# Side-chain changes in a minibinder against a bacterial phosphatase domain

A tryptophan on a surface loop is the landmark of this binding site, which belongs to a bacterial tyrosine specific protein phosphatases domain-containing protein. The binder facing it is a helical miniprotein of 63 residues.

Target sequence: MQEAPRRPQPAPHDPRWAVPLERPGLPNLHKVSDDLYRGAQPTGRGFRELEDMGIRTVVNLRSFHSDRDEMAGTGLGYEHIAMKAWHPEDEDVVRFLRIVTDPERTPVFVHCEHGADRSGVMSAAYRMAVQGWTAEEAVEEMVEGGYGFHGVWRGRLGGYLEELDFDEIKRRAGLSAPGEEG

Starting binder: SDNYKNLPEKDRKDLVKIMKAKVEVLKAQGDKKKLKLAQEGLEKLKNPELEFDVNIVFEKVFG

Structure prediction before any mutation:
Amino acid sequence: MQEAPRRPQPAPHDPRWAVPLERPGLPNLHKVSDDLYRGAQPTGRGFRELEDMGIRTVVNLRSFHSDRDEMAGTGLGYEHIAMKAWHPEDEDVVRFLRIVTDPERTPVFVHCEHGADRSGVMSAAYRMAVQGWTAEEAVEEMVEGGYGFHGVWRGRLGGYLEELDFDEIKRRAGLSAPGEEG
Amino acid sequence: SDNYKNLPEKDRKDLVKIMKAKVEVLKAQGDKKKLKLAQEGLEKLKNPELEFDVNIVFEKVFG
């Protein structure tokens, strides 16, 4: 019989951080916004649950796993962005942002294996490009939000987000930079 | 490409440090399957002359 660990209370967090949801077959599921959900690898039951929730598009970030067999029989859209866990690339971020801002493809569910590292980078990019968060705010959510982020990645993945030219990323994704339009 | 031999030395050293840290976490957690994969990955990372796909190694260990 395993004892549930008792966790110290974290410091106060931003109430805008992604909110946990519990649904069958959807481990580590969180709502980022009305248009974006994040999580770990769904089971086959989980893909049916995503459809029942009104999700329109699944974005799979895993390099060596396809969801197609497990999604069979659903009407879900599917985008496979084989993302390098150790080295995010601008073109993957641009592609993700195009999907998550397309009203015909939203709401989106984005996942990797555990829903923590690669899903965290994409969720942080969404916070920055779509919702105007600073890199510090987005990285803090990614690392401290309780999604299982591996601390050893903070330097590489946080650094990527902090060094990213988001005006250029937003332009490539078809989004306006803040304050660009009258 | 993701061929380890072609990565800058700075990146190779960083990846070694990351995998070493993961090995220690996995020892503490008692995850024998992932620990074996991480130890095998670490041995590959310590040899800068090896040709292998970095992404495969890290995907197997970190997910």
């Amino acid at each position: 019989m395993q004892e549930a660990p008792r966790r110290p209370q974290p410091a106060p967090h931003d109430p805008r951080w992604a909110v946990p949801l519990e649904r069958p077959g959807l481990p580590n599921l969180h709502k980022v916004s009305d248009d974006l959900y994040r999580g770990a690898q769904p089971t086959g039951r989980g893909f049916r649950e995503l459809e029942d929730m009104g999700i329109r598009t699944v974005v799979n970030l895993r390099s060596f796993h396809s969801d197609r067999d497990e999604m069979a029989g659903t009407g879900l859209g599917y985008e496979h962005i084989a993302m390098k866990a150790w080295h995010p690339e601008d073109e993957d971020v641009v592609r993700f942002l195009r999907i998550v801002t397309d009203p015909e493809r939203t709401p989106v569910f984005v996942h990797c294996e555990h829903g923590a590292d690669r899903s965290g980078v994409m969720s942080a990019a969404y916070r920055m490009a779509v919702q105007g968060w600073t890199a510090e705010e987005a990285v803090e959510e990614m690392v401290e939000g309780g999604y299982g982020f591996h601390g050893v990645w903070r330097g590489r993945l946080g650094g990527y987000l902090e060094e990213l030219d988001f005006d250029e990323i937003k332009r490539r994704a078809g989004l306006s930079a803040p304050g660009e339009e009258g | 490409s993701d061929n380890y031999k072609n990565l800058p030395e700075k990146d190779r050293k960083d990846l070694v440090k990351i995998m070493k840290a993961k090995v220690e976490v996995l020892k503490a957690q008692g995850d024998k399957k992932k620990l074996k994969l991480a130890q095998e990955g670490l041995e590959k990372l310590k040899n800068p002359e090896l040709e292998f796909d970095v992404n495969i190694v890290f995907e197997k260990v970190f997910g």

All that is said about binding derives from a predicted score for the interface, and the structures too are computed, not measured.

The landmark is target W86, which starts out against binder L7, L15 and V54, among others. The site also includes target V152, W153 and R156 on a helix, H150 on a nearby loop, and a region formed by S63, F64, H114 and R118. The binder meets these mainly with its first and third helices. Each mutant makes one change to the parent sequence, meaning the best design so far.

## E59Y

The E59Y mutant ranks worse than the parent sequence. Binder E59, on helix 3, forms a salt bridge with target R118, hydrogen-bonds to the backbone of S63, and rests against S63 and F64. Tyrosine keeps only the F64 contact, and the hydrogen bond from binder K22 to target H150 disappears too. A neutral ring seems a poor substitute for a carboxylate beside an arginine.

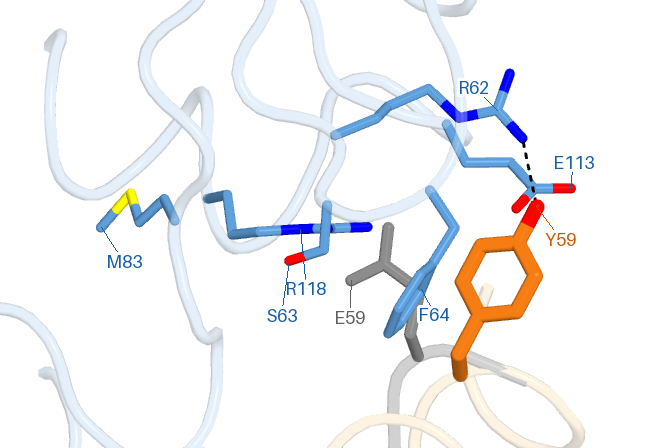
E59Y near target S63, F64 and R118, with the old side chain in gray, the new one in orange and target residues in blue. Only one of the repeated predictions is pictured each time, with dashes for its possible hydrogen bonds; some don't hold up in repeat predictions, and the text doesn't count them.

## E59A

E59A is expected to hurt binding severely. The mutant cannot be placed on the target reliably, so there are no new contacts to read. Alanine has neither the charge to pair with target R118 nor the length to cover much of F64, which may explain the size of the drop.

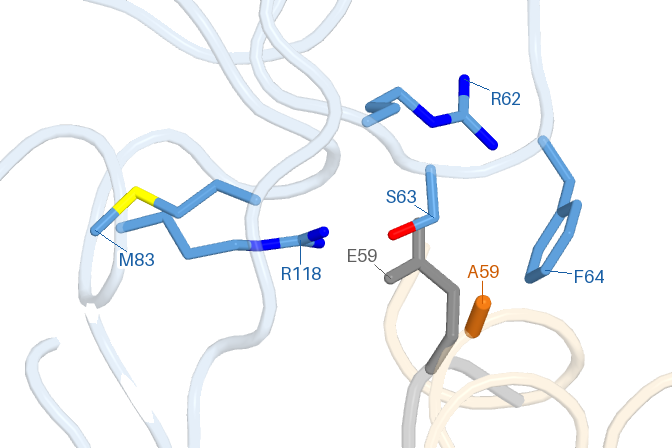
E59A beside target S63, F64 and R118.

## E59R

With E59R, the design scores far below the parent sequence, and its position on the target is again uncertain. The change puts a positive charge where glutamate pairs with target R118, so repulsion is a reasonable inference. Binder E59 stays.

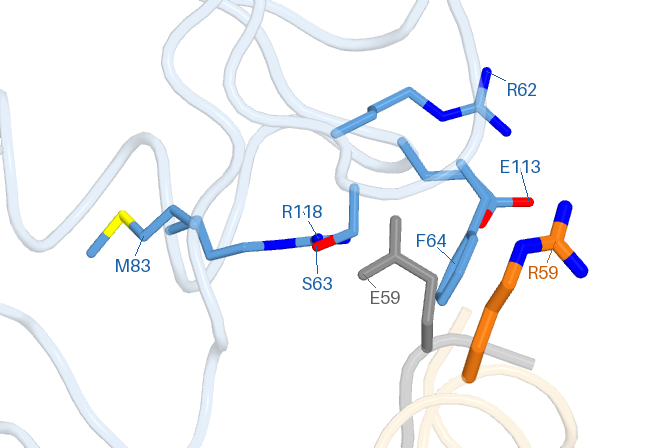
E59R with target S63, F64, E113 and R118.

## F58I

The F58I mutant is expected to be a stronger binder. On helix 3, the binder's phenylalanine touches only target W153, whereas isoleucine reaches both W86 and W153. Binder L15 gains a contact with W153 as well. The smaller, branched side chain probably lets the binder's nonpolar surface settle more closely around the two tryptophans. F58I becomes part of the parent sequence.

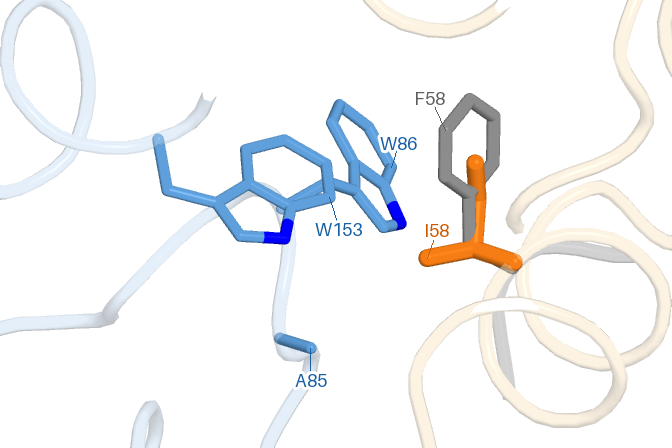
F58I with target A85, W86 and W153.

## N55D

N55D leaves the ranking about where it is. In the new parent sequence, binder N55 on helix 3 lies against target F64 and K84 and hydrogen-bonds to W86. Aspartate preserves all of this and adds a salt bridge to K84, but binder D2 loses its own contact and salt bridge with that lysine. One ion pair apparently replaces another, and N55 is retained.

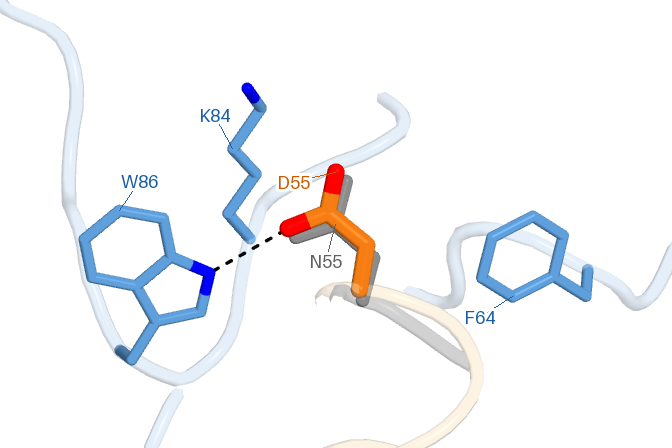
N55D among target F64, K84 and W86.

## L50I

The L50I mutant scores about level with the parent sequence. Position 50 lies in a binder loop, where neither leucine nor isoleucine keeps a consistent contact with the target. Exchanging such similar side chains away from the interface would be expected to matter little, and the change is not kept.

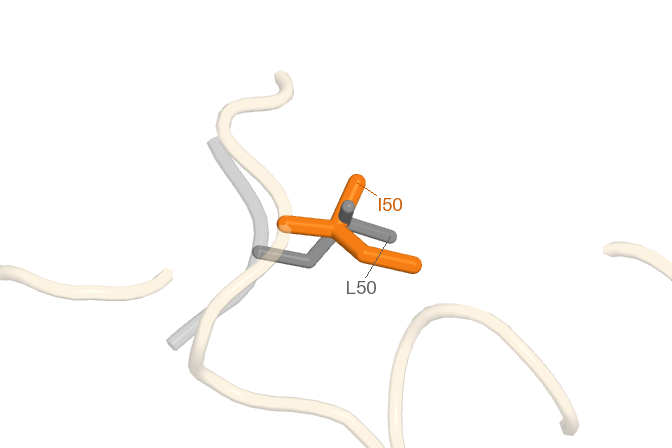
L50I, with no target residue near enough to be drawn.

## A21E

A21E is expected neither to help nor to hurt much. Binder A21, on helix 1, only grazes target V152, and the longer glutamate makes fuller contact with it. Valine offers nothing to a negative charge, which may be why the added contact earns so little. The parent sequence keeps alanine.

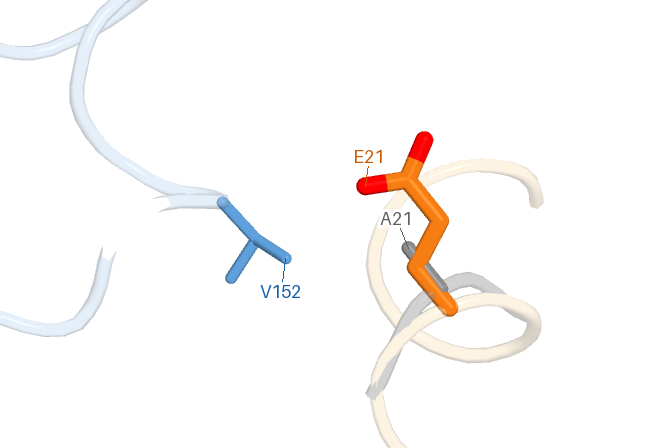
A21E next to target V152.

## F62W

The F62W mutant ranks far worse. Binder F62, at the end of helix 3, nestles against target H150, V152 and W153 while its backbone hydrogen-bonds to H114. With tryptophan, the prediction gives no trustworthy arrangement of the complex. The double ring may be too large for the space that phenylalanine occupies.

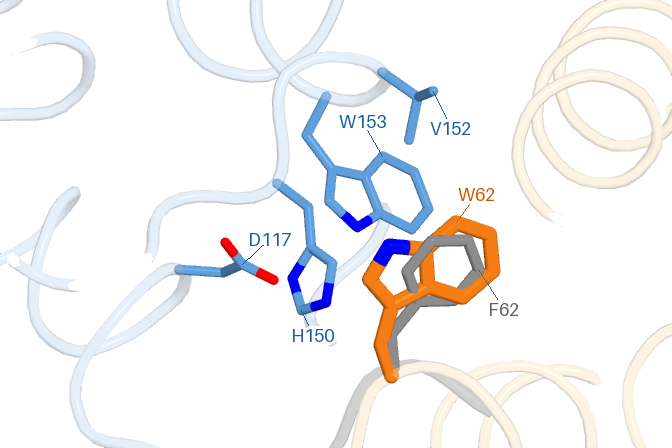
F62W laid onto the earlier design's pose, with target D117, H150, V152 and W153.

## L7H

L7H is expected to hurt. Binder L7, in the loop before helix 1, lies against target W86, but histidine hardly reaches it. Although histidine is aromatic, it is also much more polar than leucine, and it probably makes a poorer cover for the tryptophan ring.

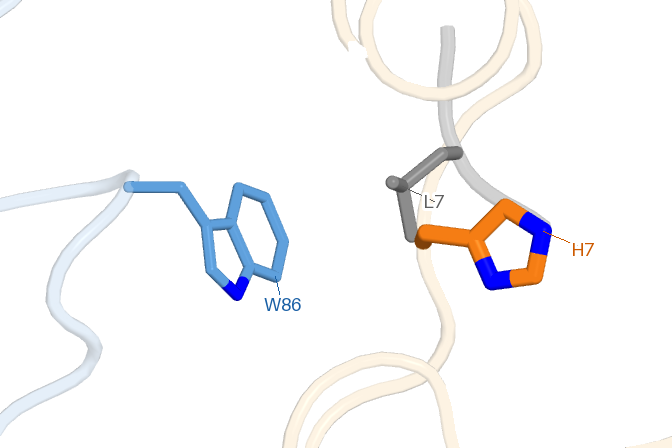
L7H beside target W86.

## F62L

With F62L, the design scores below the parent sequence. Leucine still touches target H150 and W153, but the V152 contact and the backbone hydrogen bond to H114 are gone. Taken with F62W, this suggests a space suited to a single flat ring, which leucine underfills and tryptophan overfills. Binder F62 stays.

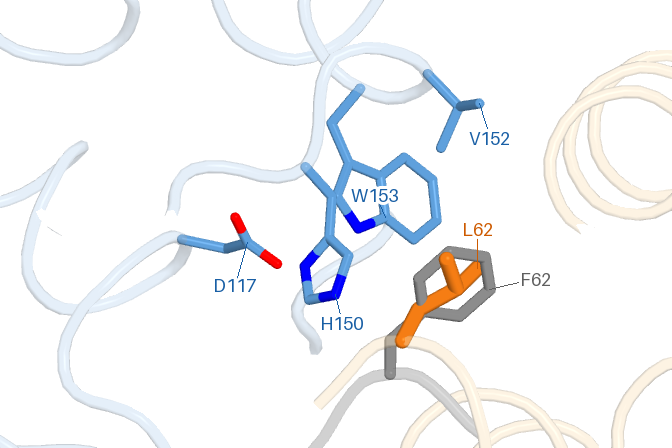
F62L with target H150, V152 and W153.

## I18L

The I18L mutant is expected to be a weaker binder. At this position on binder helix 1, isoleucine and leucine both touch target V152 and W153, so the contacts do not explain the loss. The two differ in where the side chain branches, and that detail of shape may matter here.

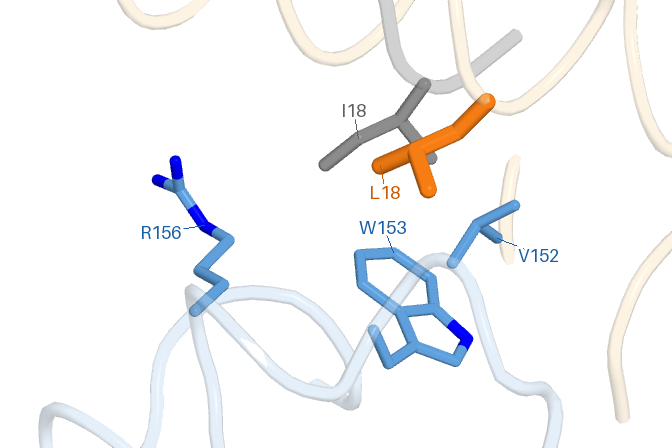
I18L facing target V152, W153 and R156.

## E59I

E59I ranks worse than the parent sequence. Isoleucine holds on to target F64 but gives up glutamate's salt bridge and packing with R118 and its hydrogen bond to the S63 backbone. As with tyrosine, the bond from binder K22 to target H150 also goes. All four replacements remove the carboxylate and all fare worse, which points to the acid as the important feature. Retaining F64 may soften the loss for isoleucine and tyrosine.

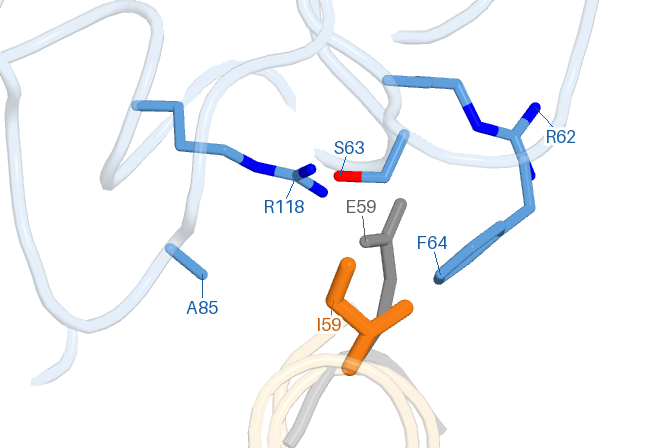
E59I near target S63, F64 and R118.

## L15K

The L15K mutant scores far below the parent sequence. Binder L15, on helix 1, contacts both target W86 and W153, while the lysine version has no dependable placement on the target. Burying a charge in this nonpolar cluster is probably costly, and it may also disturb the binder's own packing.

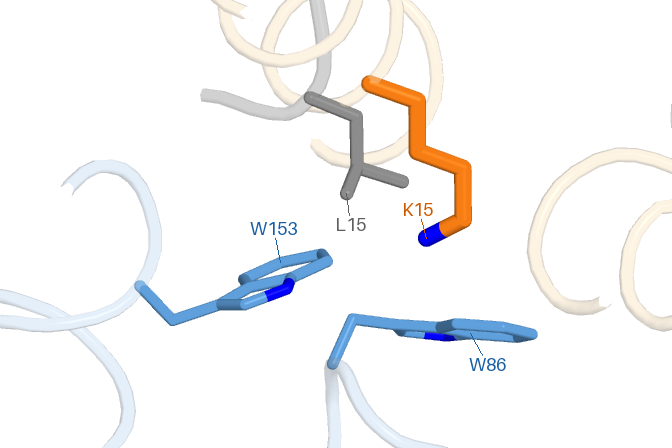
L15K with target W86 and W153.

## K22Y

K22Y is expected to help greatly. Binder K22, on helix 1, offers one hydrogen bond to target H150. Tyrosine gives up that bond and instead lies against both H150 and V152. A broad, fairly rigid ring likely covers this partly nonpolar surface better than a flexible, charged chain does. K22Y joins F58I in the parent sequence.

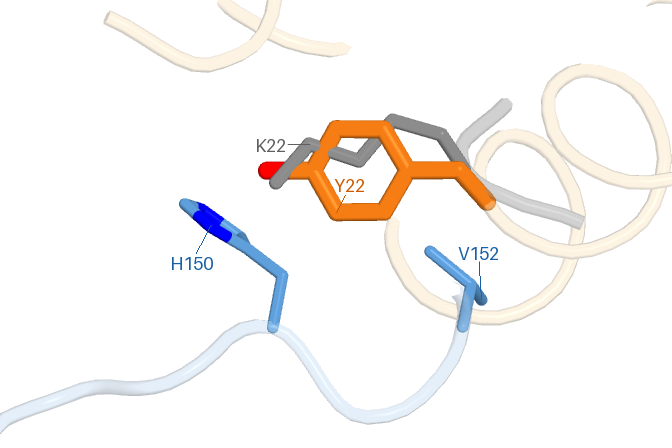
K22Y alongside target H150 and V152.

## G63Y

The G63Y mutant ranks about the same as this updated parent sequence. G63, the binder's last residue, makes a backbone hydrogen bond to target R118. Tyrosine loses it but touches target A85, E113, H114 and D117 and hydrogen-bonds to D117 and W153. Binder N55 also gains a hydrogen bond to target S63.

Elsewhere, binder D11 parts from target W86, E59 no longer packs against R118, and F62 loses its backbone bond to H114. The gains and losses seem to cancel, a reminder to inspect the whole interface after any change. Glycine remains.

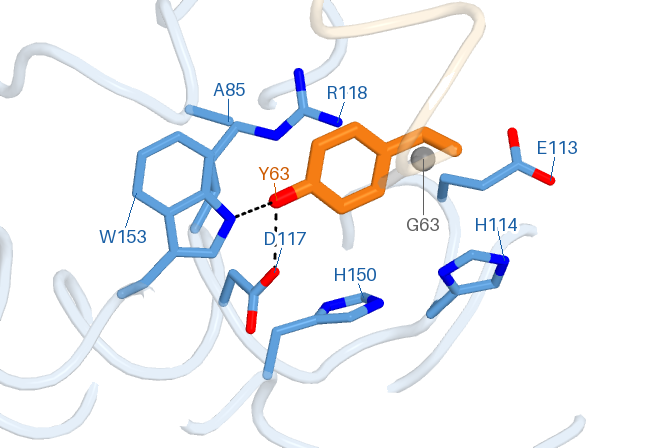
G63Y among target A85, E113, H114, D117, R118 and W153.

## I18F

I18F is expected to give a much weaker binder. In the current parent sequence, binder I18 touches target V152, W153 and R156. Phenylalanine keeps W153 and R156 but loses V152. Since even leucine ranks worse here, the likely requirement is a close match to isoleucine's shape, from which a bulky ring departs further.

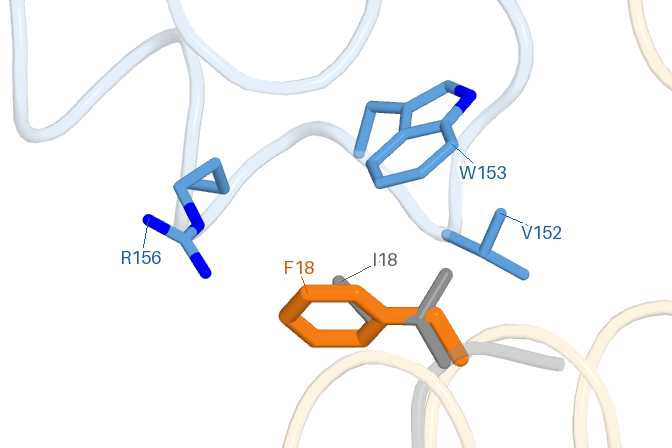
I18F facing target V152, W153 and R156.

## I56F

With I56F, predicted binding is essentially unchanged. Binder I56, on helix 3, rests against target F64, and phenylalanine does the same without finding another partner. This spot appears to accept either nonpolar shape, and isoleucine is kept.

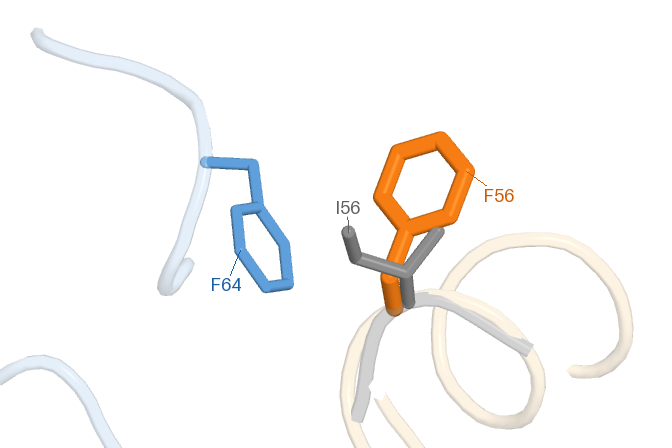
I56F beside target F64.

## The final design

The best design overall carries F58I and K22Y. It ranks far better than the starting binder, and its interface is predicted with confidence.

Final sequence: SDNYKNLPEKDRKDLVKIMKAYVEVLKAQGDKKKLKLAQEGLEKLKNPELEFDVNIVIEKVFG

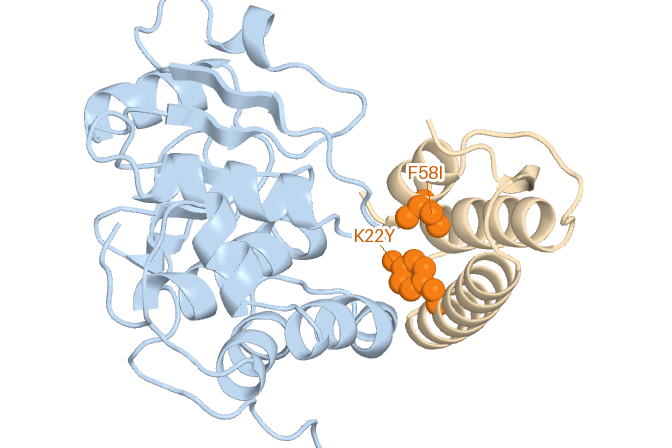
The whole final complex, with the target in pale blue, the binder in pale orange and the side chains that differ from the start as orange spheres.

## What this target wants from a binder

The predictions favor closely fitted nonpolar side chains around target W86 and W153. Binder L15 and I58 each touch both tryptophans, with isoleucine preferred to phenylalanine at 58, while L7 and V54 add cover on W86. Binder I18 spans target V152, W153 and R156, and neither leucine nor phenylalanine matches it. At target H150 and V152, single aromatic rings are favored: tyrosine at binder position 22 and phenylalanine at 62.

The charge with the clearest support is binder E59, paired with target R118 beside S63 and F64. Binder D11 and D14 also form modelled salt bridges with target R156, as D2 does with K84, but no mutant tests those binder positions directly.

The predictions argue against removing or reversing the charge at binder position 59, putting lysine at 15 or histidine at 7, and trading phenylalanine at 62 for a larger or smaller side chain. Positions 21, 50, 55, 56 and 63 tolerate the one change tried at each, without clear gain. New contacts alone are not enough: they are expected to help most when they suit the target's surface and leave the key existing interactions in place.